Shaping a nanobody against a fasciclin domain

The target is a fasciclin domain-containing protein from Thiorhodococcus minor.

Target sequence: MDERLKGKGPYTIFVPLDSAFDQLSEAQRQRLMENDEAMSKLISRHIVSGRIGMTDLMQMDEVETIDGNAVALASGPGPNLRYGGSEVVKGNLAAGNGIVHVVDRVLM

Starting nanobody, numbered sequentially along the chain: QVQLVESGGGSVQAGGSLRLSCAASGYTFSNYLIAWFRQAPGKGDERVAVINPRSGTTNYADSVKGRFTISQDNAKNTVYLQMNSLKPEDTALYYCASVDTDTYTVGYTNWGQGTQVTVSS

Folding the sequences together gives this model.
């Protein structure tokens, strides 16, 4: 997966916390562990083309992930930007050819 | 350190106009993303407009698009919300919020107290 992205950047990656995976059912976790295509689709749902910082995300209504799906963005009165059903808990982390934002849930 | 003060609220008949102001102190205006939110009775908060003062980029909620205009005056460290063609459903407490650009923040960090807008039939 990561090798397909080399040289095409930059990318914005929404990385779930380790604790976010605890919210998956045991069956969901097992399926991801045993199915490379399911894992690949999950990973792709967390990757967006371009280097998109928090300031830009907070002005947008949605982004398109590399798997072609739209993910809604919401900036509300709460402290954190929402990426789909998840909240960004740490943003604007520099990473290689792009930028990382940490989220509190896995987008399935 | 950063303070936001809203003004310009009041009562107006439907179809009327108001202009809200959000004055900022304690920071350089061009380094902050500024948004207007509103909270109507019994409803959650809605971001109605947002502006990036450095780029001039704006975005609007669908409910106000074409009727409200957000703008800036960098010399006065002030952001405005021009509200035209007001409807009773625009009745709300309007408040502004800001966030420093290019930081590790994950949402708005500074909030004003708000100014009430009441639109009567």
């Amino acid at each position: 997966m990561d090798e397909r992205l080399k040289g095409k950047g930059p990318y914005t990656i929404f990385v779930p916390l380790d604790s976010a995976f605890d919210q998956l059912s045991e069956a969901q976790r097992q399926r991801l562990m045993e199915n490379d295509e399911a894992m690949s689709k999950l990973i792709s749902r967390h990757i967006v083309s371009g280097r998109i910082g928090m300031t830009d995300l907070m002005q947008m209504d949605e982004v398109e992930t590399i798997d072609g799906n739209a993910v809604a963005l919401a900036s509300g009165p709460g402290p954190n930007l929402r990426y789909g059903g998840s909240e960004v808990v740490k943003g604007n982390l520099a990473a290689g050819n792009g930028i990382v934002h940490v989220v509190d849930r896995v987008l399935m | 350190q950063v303070q936001l003060v809203e003004s310009g609220g009041g009562s107006v008949q439907a179809g009327g106009s108001l202009r809200l102001s959000c004055a900022a102190s304690g920071y350089t205006f061009s380094n902050y993303l500024i948004a207007w939110f509103r909270q109507a009775p019994g409803k959650g908060d809605e971001r109605v407009a947002v502006i990036n003062p450095r780029s001039g980029t704006t975005n609007y909620a669908d409910s106000v698009k074409g009727r409200f205009t957000i703008s800036q005056d960098n010399a006065k460290n002030t952001v405005y919300l021009q509200m035209n063609s007001l409807k009773p459903e625009d009745t709300a407490l309007y408040y502004c919020a800001s966030v420093d650009t290019d930081t590790y923040t994950v949402g708005y960090t500074n909030w004003g107290q708000g100014t009430q807008v009441t639109v009567s039939s």

However plausible they seem, the structures and binding effects described here are all computed predictions, not measurements.

The first candidate mutates the nanobody's asparagine 59 to leucine, in CDR2, and predicted binding stays about the same. The asparagine hydrogen-bonds to the target's Asp61 and the backbone of Gln59, whereas leucine rests against Gln59, Met60 and Asp61. New backbone bonds elsewhere may offset the lost polar contacts. The starting design is retained.

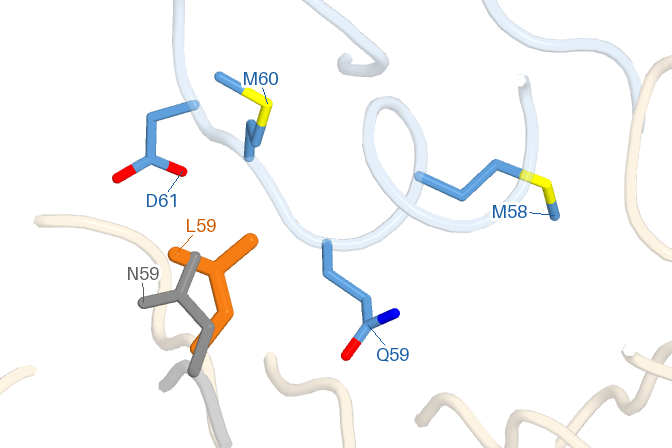
Asparagine 59 to leucine, with the old side chain gray, the new one orange and the target's Met58, Gln59, Met60 and Asp61 blue. In every panel, a dashed line is a polar contact in that particular model; only those that persist from model to model count as bonds in the text.

Mutating tyrosine 104 to threonine, in CDR3, also makes little predicted difference. The ring lies against the target's Asn92 and Leu93, while threonine only grazes Gly91 and Asn92. The nanobody's Arg47 and Val106 pick up contacts, perhaps in compensation. Tyrosine stays.

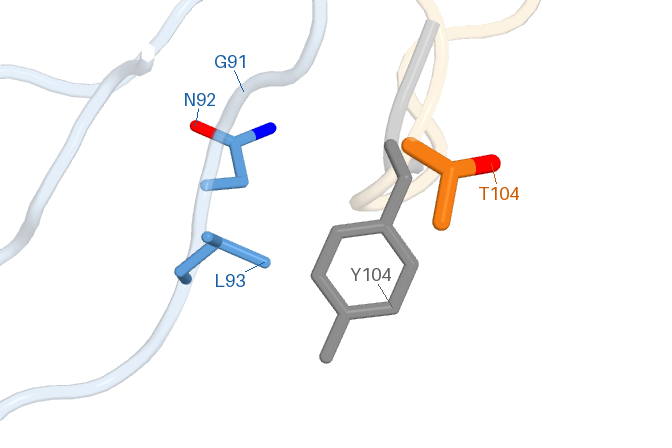
Tyrosine 104 to threonine beside the target's Gly91, Asn92 and Leu93.

The next candidate combines threonine 57 to asparagine, in CDR2, with threonine 105 to tyrosine, in CDR3, for a predicted gain. Either residue at 57 scarcely reaches the target's Gln59. At 105, threonine only brushes the target's Met54, but tyrosine packs against Met54 and Met58 and hydrogen-bonds to the side chain and backbone of Thr55. A ring with a polar tip suits this helix of flexible methionines and a threonine, though some neighboring packing is lost and neither mutation is tested alone. Both enter the best design so far.

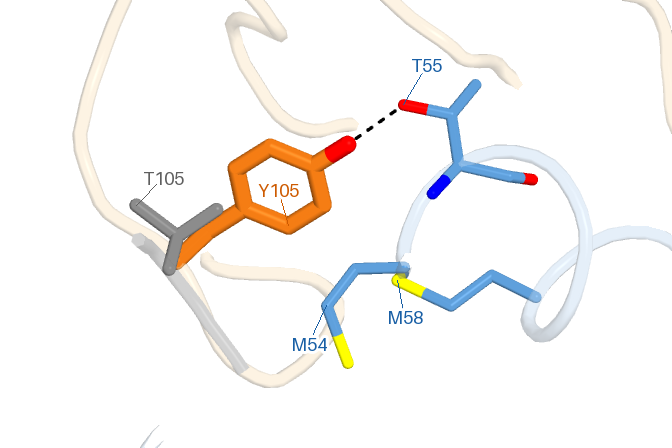
Threonine 105 to tyrosine against the target's Met54, Thr55 and Met58.

Changing that tyrosine 105 to phenylalanine brings a large predicted loss. No reliable binding pose emerges. Phenylalanine keeps the ring but lacks the hydroxyl, which suggests that a ring here needs its polar link to the target's Thr55. The tyrosine is kept.

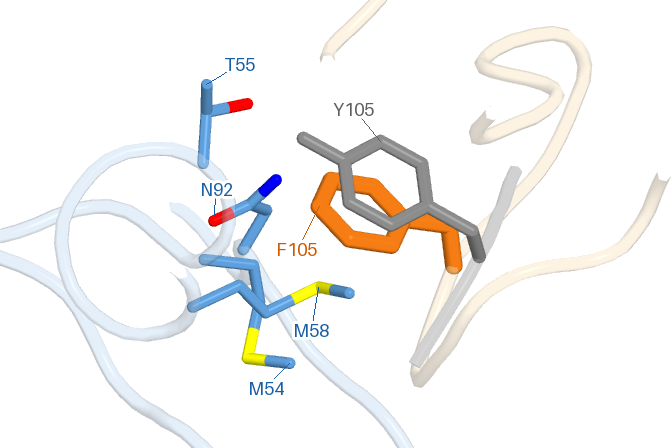
Tyrosine 105 to phenylalanine near the target's Met54, Thr55, Met58 and Asn92.

Asparagine 59 to leucine, now made in the best design so far, gives a predicted loss. Leucine trades a hydrogen bond to the backbone of the target's Gln59 for packing on Gln59 and Met60. This time no new bonds appear elsewhere, which may explain why the same mutation fares differently. Asparagine remains.

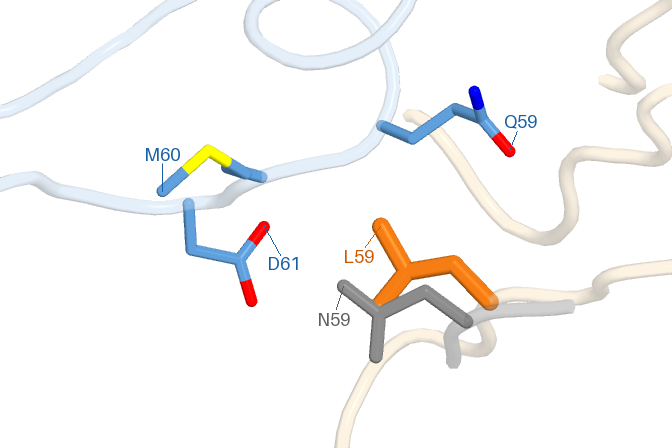
Asparagine 59 to leucine alongside the target's Gln59, Met60 and Asp61.

With threonine 101 to isoleucine, in CDR3, predicted binding is essentially unchanged. Both side chains branch close to the backbone, and both make only glancing contact with the target's Thr55. Added hydrophobicity seems to offer little without closer contact, and the mutation is dropped.

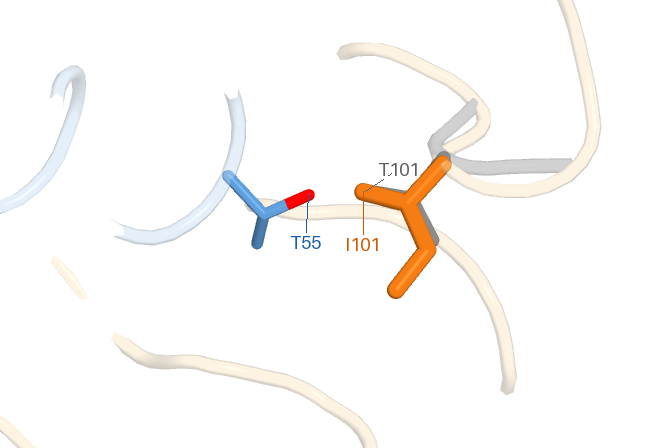
Threonine 101 to isoleucine beside the target's Thr55.

A large predicted gain follows from mutating asparagine 52 to aspartate, in CDR2. Both residues sit just at the edge of contact with the target's Thr55 and Gln59, and the only addition is that the nanobody's Leu33 settles against Thr55. The mutation adds a negative charge with little change of shape, but the contacts do not explain so large an effect. This candidate becomes the best design so far.

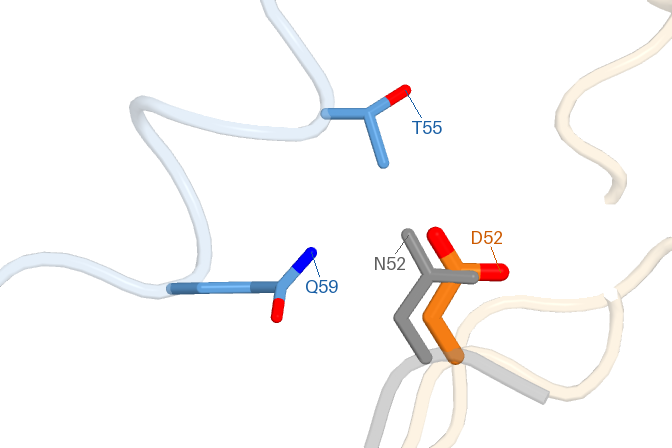
Asparagine 52 to aspartate near the target's Thr55 and Gln59.

Threonine 101 to phenylalanine produces a predicted loss. The ring does reach the target's Thr55, and the nanobody's Val99 gains contact with Met58. However, the nanobody's Leu33 loses its packing on Thr55, as does its Val106 on the target's Val89. The rigid ring may win its contact at the expense of others, and it is not adopted.

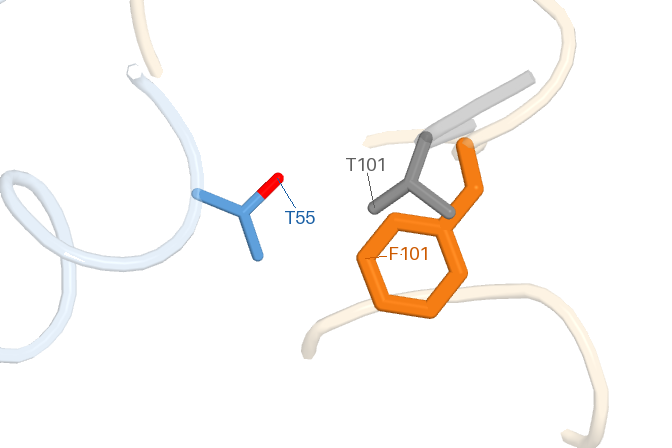
Threonine 101 to phenylalanine against the target's Thr55.

Two CDR3 mutations together, tyrosine 104 to aspartate and tyrosine 108 to arginine, cause a large predicted loss. In the best design so far, Tyr104 hydrogen-bonds to the target's backbone at Val89 and Gly91, while Tyr108 bonds to the backbone of Met58 and packs on Met58 and Ser75. With charges replacing both rings, no dependable pose is found. The effect cannot be assigned to either mutation alone, and both are discarded.

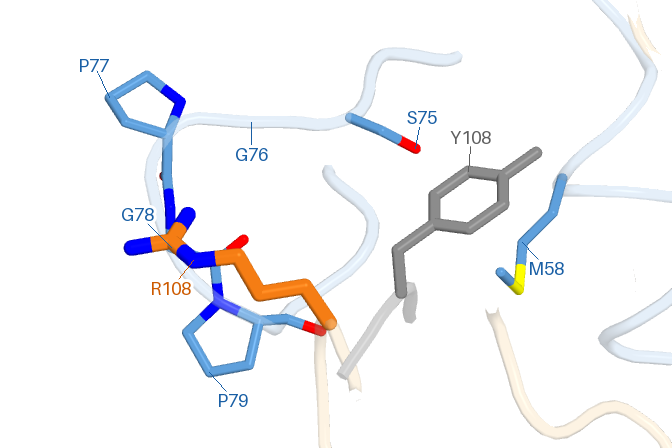
Tyrosine 108 to arginine, laid onto the earlier design's pose, with the target's Met58 and Ser75 through Pro79.

For tyrosine 105 to aspartate, the predicted loss is again large. The short side chain just grazes the target's Met54, giving up the methionine packing and the bond to Thr55, and the nanobody's Tyr104 loses its bond to the target's Gly91. Taken with the phenylalanine result, this suggests that ring and hydroxyl work together. Tyr105 stays.

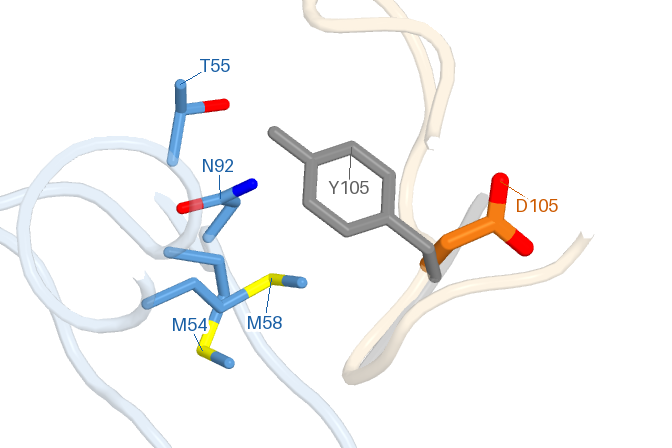
Tyrosine 105 to aspartate near the target's Met54, Thr55, Met58 and Asn92.

Tyrosine 108 to leucine leads to a large predicted loss, with no credible pose. Leucine could in principle pack against the target's Met58, but it is shorter than tyrosine and cannot hydrogen-bond to that residue's backbone. Hydrophobicity alone appears insufficient, so tyrosine is retained.

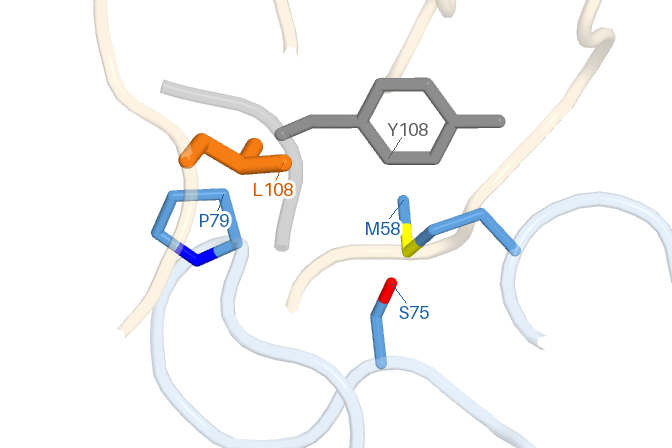
Tyrosine 108 to leucine among the target's Met58, Ser75 and Pro79.

Pairing leucine 33 to proline, in CDR1, with asparagine 59 to serine results in a large predicted loss. The complex can no longer be modelled with confidence. Leu33 spans the target's Thr55, Met58 and Gln59, whereas the nanobody's Asn59 by now hardly meets Gln59. Proline shortens the side chain and constrains the backbone, making it the likelier cause, although the pairing leaves this unproven. Neither mutation is kept.

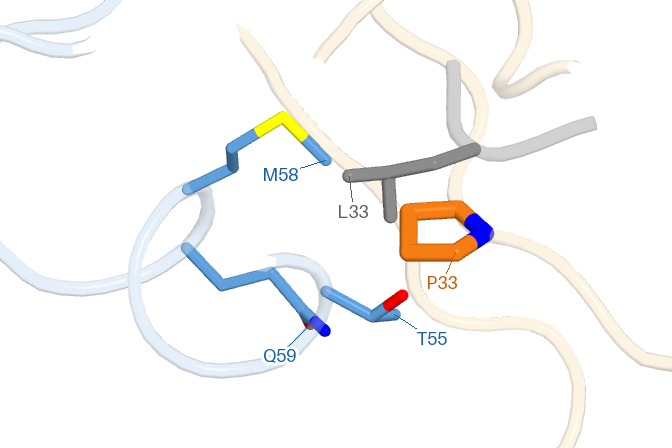
Leucine 33 to proline facing the target's Thr55, Met58 and Gln59.

Mutating threonine 101 to leucine yields a predicted gain. Leucine packs on the target's Thr55 with no packing lost elsewhere. The nanobody's Arg47 also gains contact with the target's Met60, and its Trp111 bonds to the backbone of Gly78. Branching farther out than isoleucine and smaller than phenylalanine, leucine plausibly reaches the helix without crowding it. It joins the best design so far.

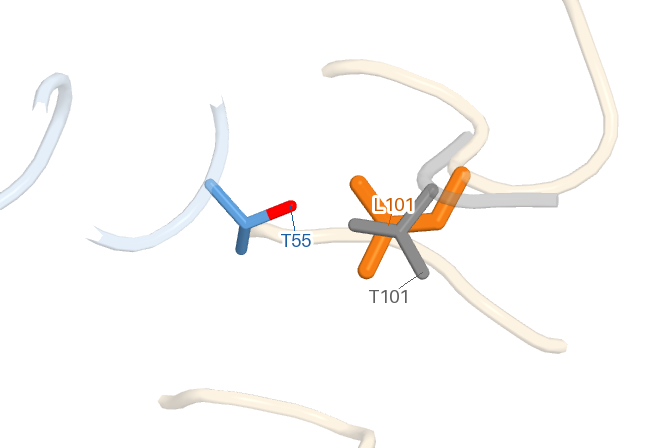
Threonine 101 to leucine against the target's Thr55.

The candidate with tyrosine 108 to histidine shows a large predicted loss. Histidine holds no lasting contact with the target, and the nanobody shifts. Its framework residues Phe37 and Asp45 gain contacts around the target's Gly78 and Pro79, while its Leu33 and Arg47 lose contacts with Gln59 and Met60. The smaller polar ring apparently cannot bridge the target's Met58 and Ser75, and the mutation is set aside.

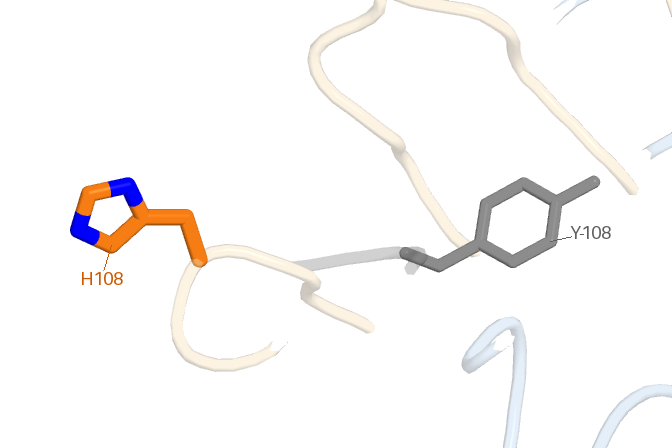
Tyrosine 108 to histidine, with the old binder laid onto the new pose and no target residue close enough to draw.

Glycine 107 to lysine, in CDR3, carries a large predicted loss and leaves no trustworthy pose. The glycine pairs backbone to backbone with the target's Pro79. Such a close approach may leave no room for a long side chain, or may require a conformation that favors glycine. Gly107 remains.

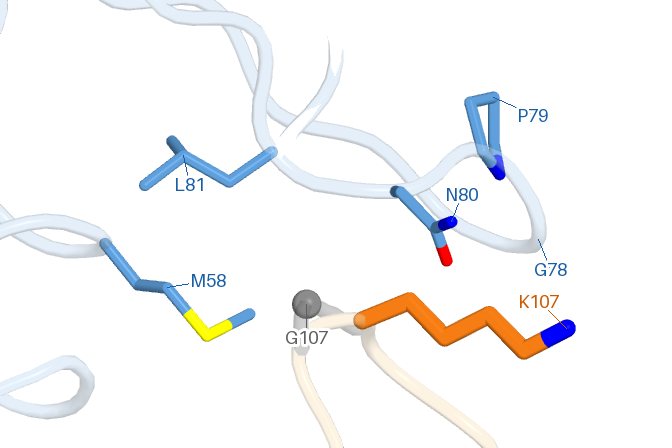
Glycine 107 to lysine near the target's Met58 and Gly78 through Leu81.

Tyrosine 108 to isoleucine likewise gives a large predicted loss, without a convincing pose. Like leucine, it offers neither a ring nor a hydrogen bond to the backbone of the target's Met58. The replacements together suggest that the site needs tyrosine's combination of reach, flat surface and hydroxyl, and tyrosine stays.

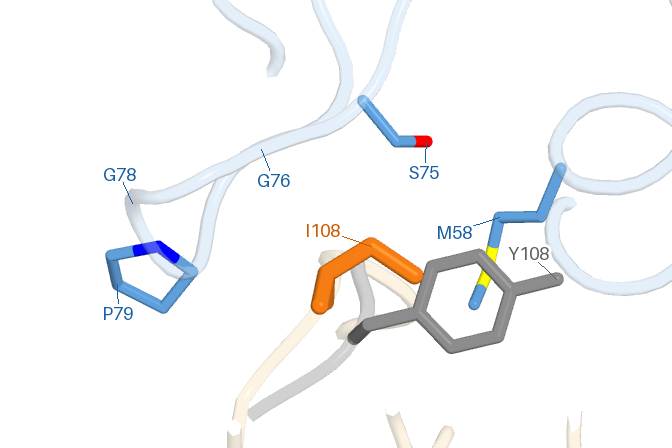
Tyrosine 108 to isoleucine, laid onto the earlier design's pose, with the target's Met58, Ser75, Gly76, Gly78 and Pro79.

When aspartate 52 to valine accompanies asparagine 59 to phenylalanine, there is a large predicted loss. In the best design so far, Asp52 now packs on and hydrogen-bonds to the target's Gln59, despite the like charge of the target's nearby Asp56, while the nanobody's Asn59 remains peripheral. Valine cannot make that bond and phenylalanine adds bulk, so either could explain why no reliable pose forms. Both are rejected.

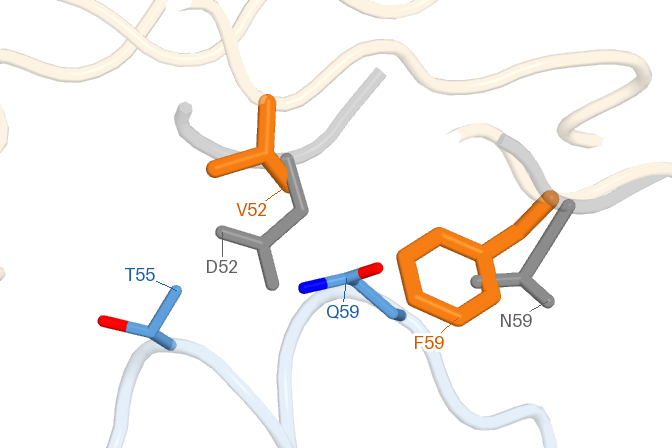
Aspartate 52 to valine and asparagine 59 to phenylalanine, laid onto the earlier design's pose, near the target's Thr55 and Gln59.

The best design overall carries asparagine 52 to aspartate, threonine 57 to asparagine, threonine 101 to leucine and threonine 105 to tyrosine. It shows a large predicted gain over the start, and its interface is modelled with confidence.

Final sequence: QVQLVESGGGSVQAGGSLRLSCAASGYTFSNYLIAWFRQAPGKGDERVAVIDPRSGNTNYADSVKGRFTISQDNAKNTVYLQMNSLKPEDTALYYCASVDLDTYYVGYTNWGQGTQVTVSS

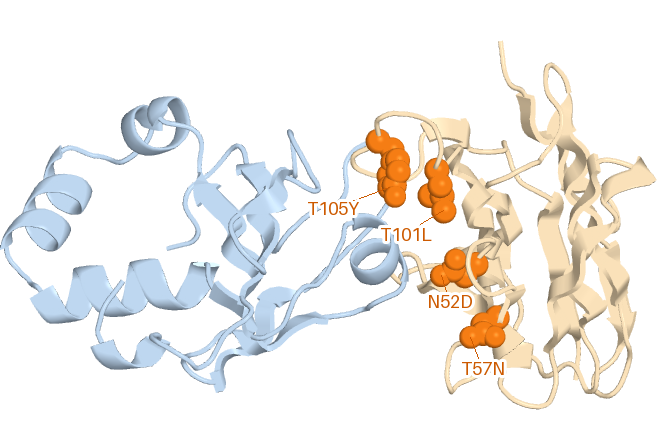
The whole final complex, with the target pale blue, the nanobody pale orange and side chains that differ from the start as orange spheres.

Against this target, the predictions favor a binder that covers the helix bearing Met54, Thr55, Met58 and Gln59 with both packing and hydrogen bonds. On the nanobody, that means tyrosines at 105 and 108, leucines at 33 and 101, and aspartate at 52. Its Arg47 and Arg54 form salt bridges with the target's Asp61 and Asp56, respectively, though neither arginine is varied. Its Val106 and Gly107 pair with the target's backbone at Leu81 and Pro79, and its Trp111 covers the target's loop from Ser75 to Gly78.

Nanobody positions 59 and 104 each tolerate a substitution in the starting design, but without predicted benefit. The predictions disfavor replacing Tyr105 or Tyr108, putting lysine at 107 or phenylalanine at 101, and trading polar CDR2 contacts for hydrophobic bulk. They favor side chains that reach the helix while leaving the surrounding contacts in place.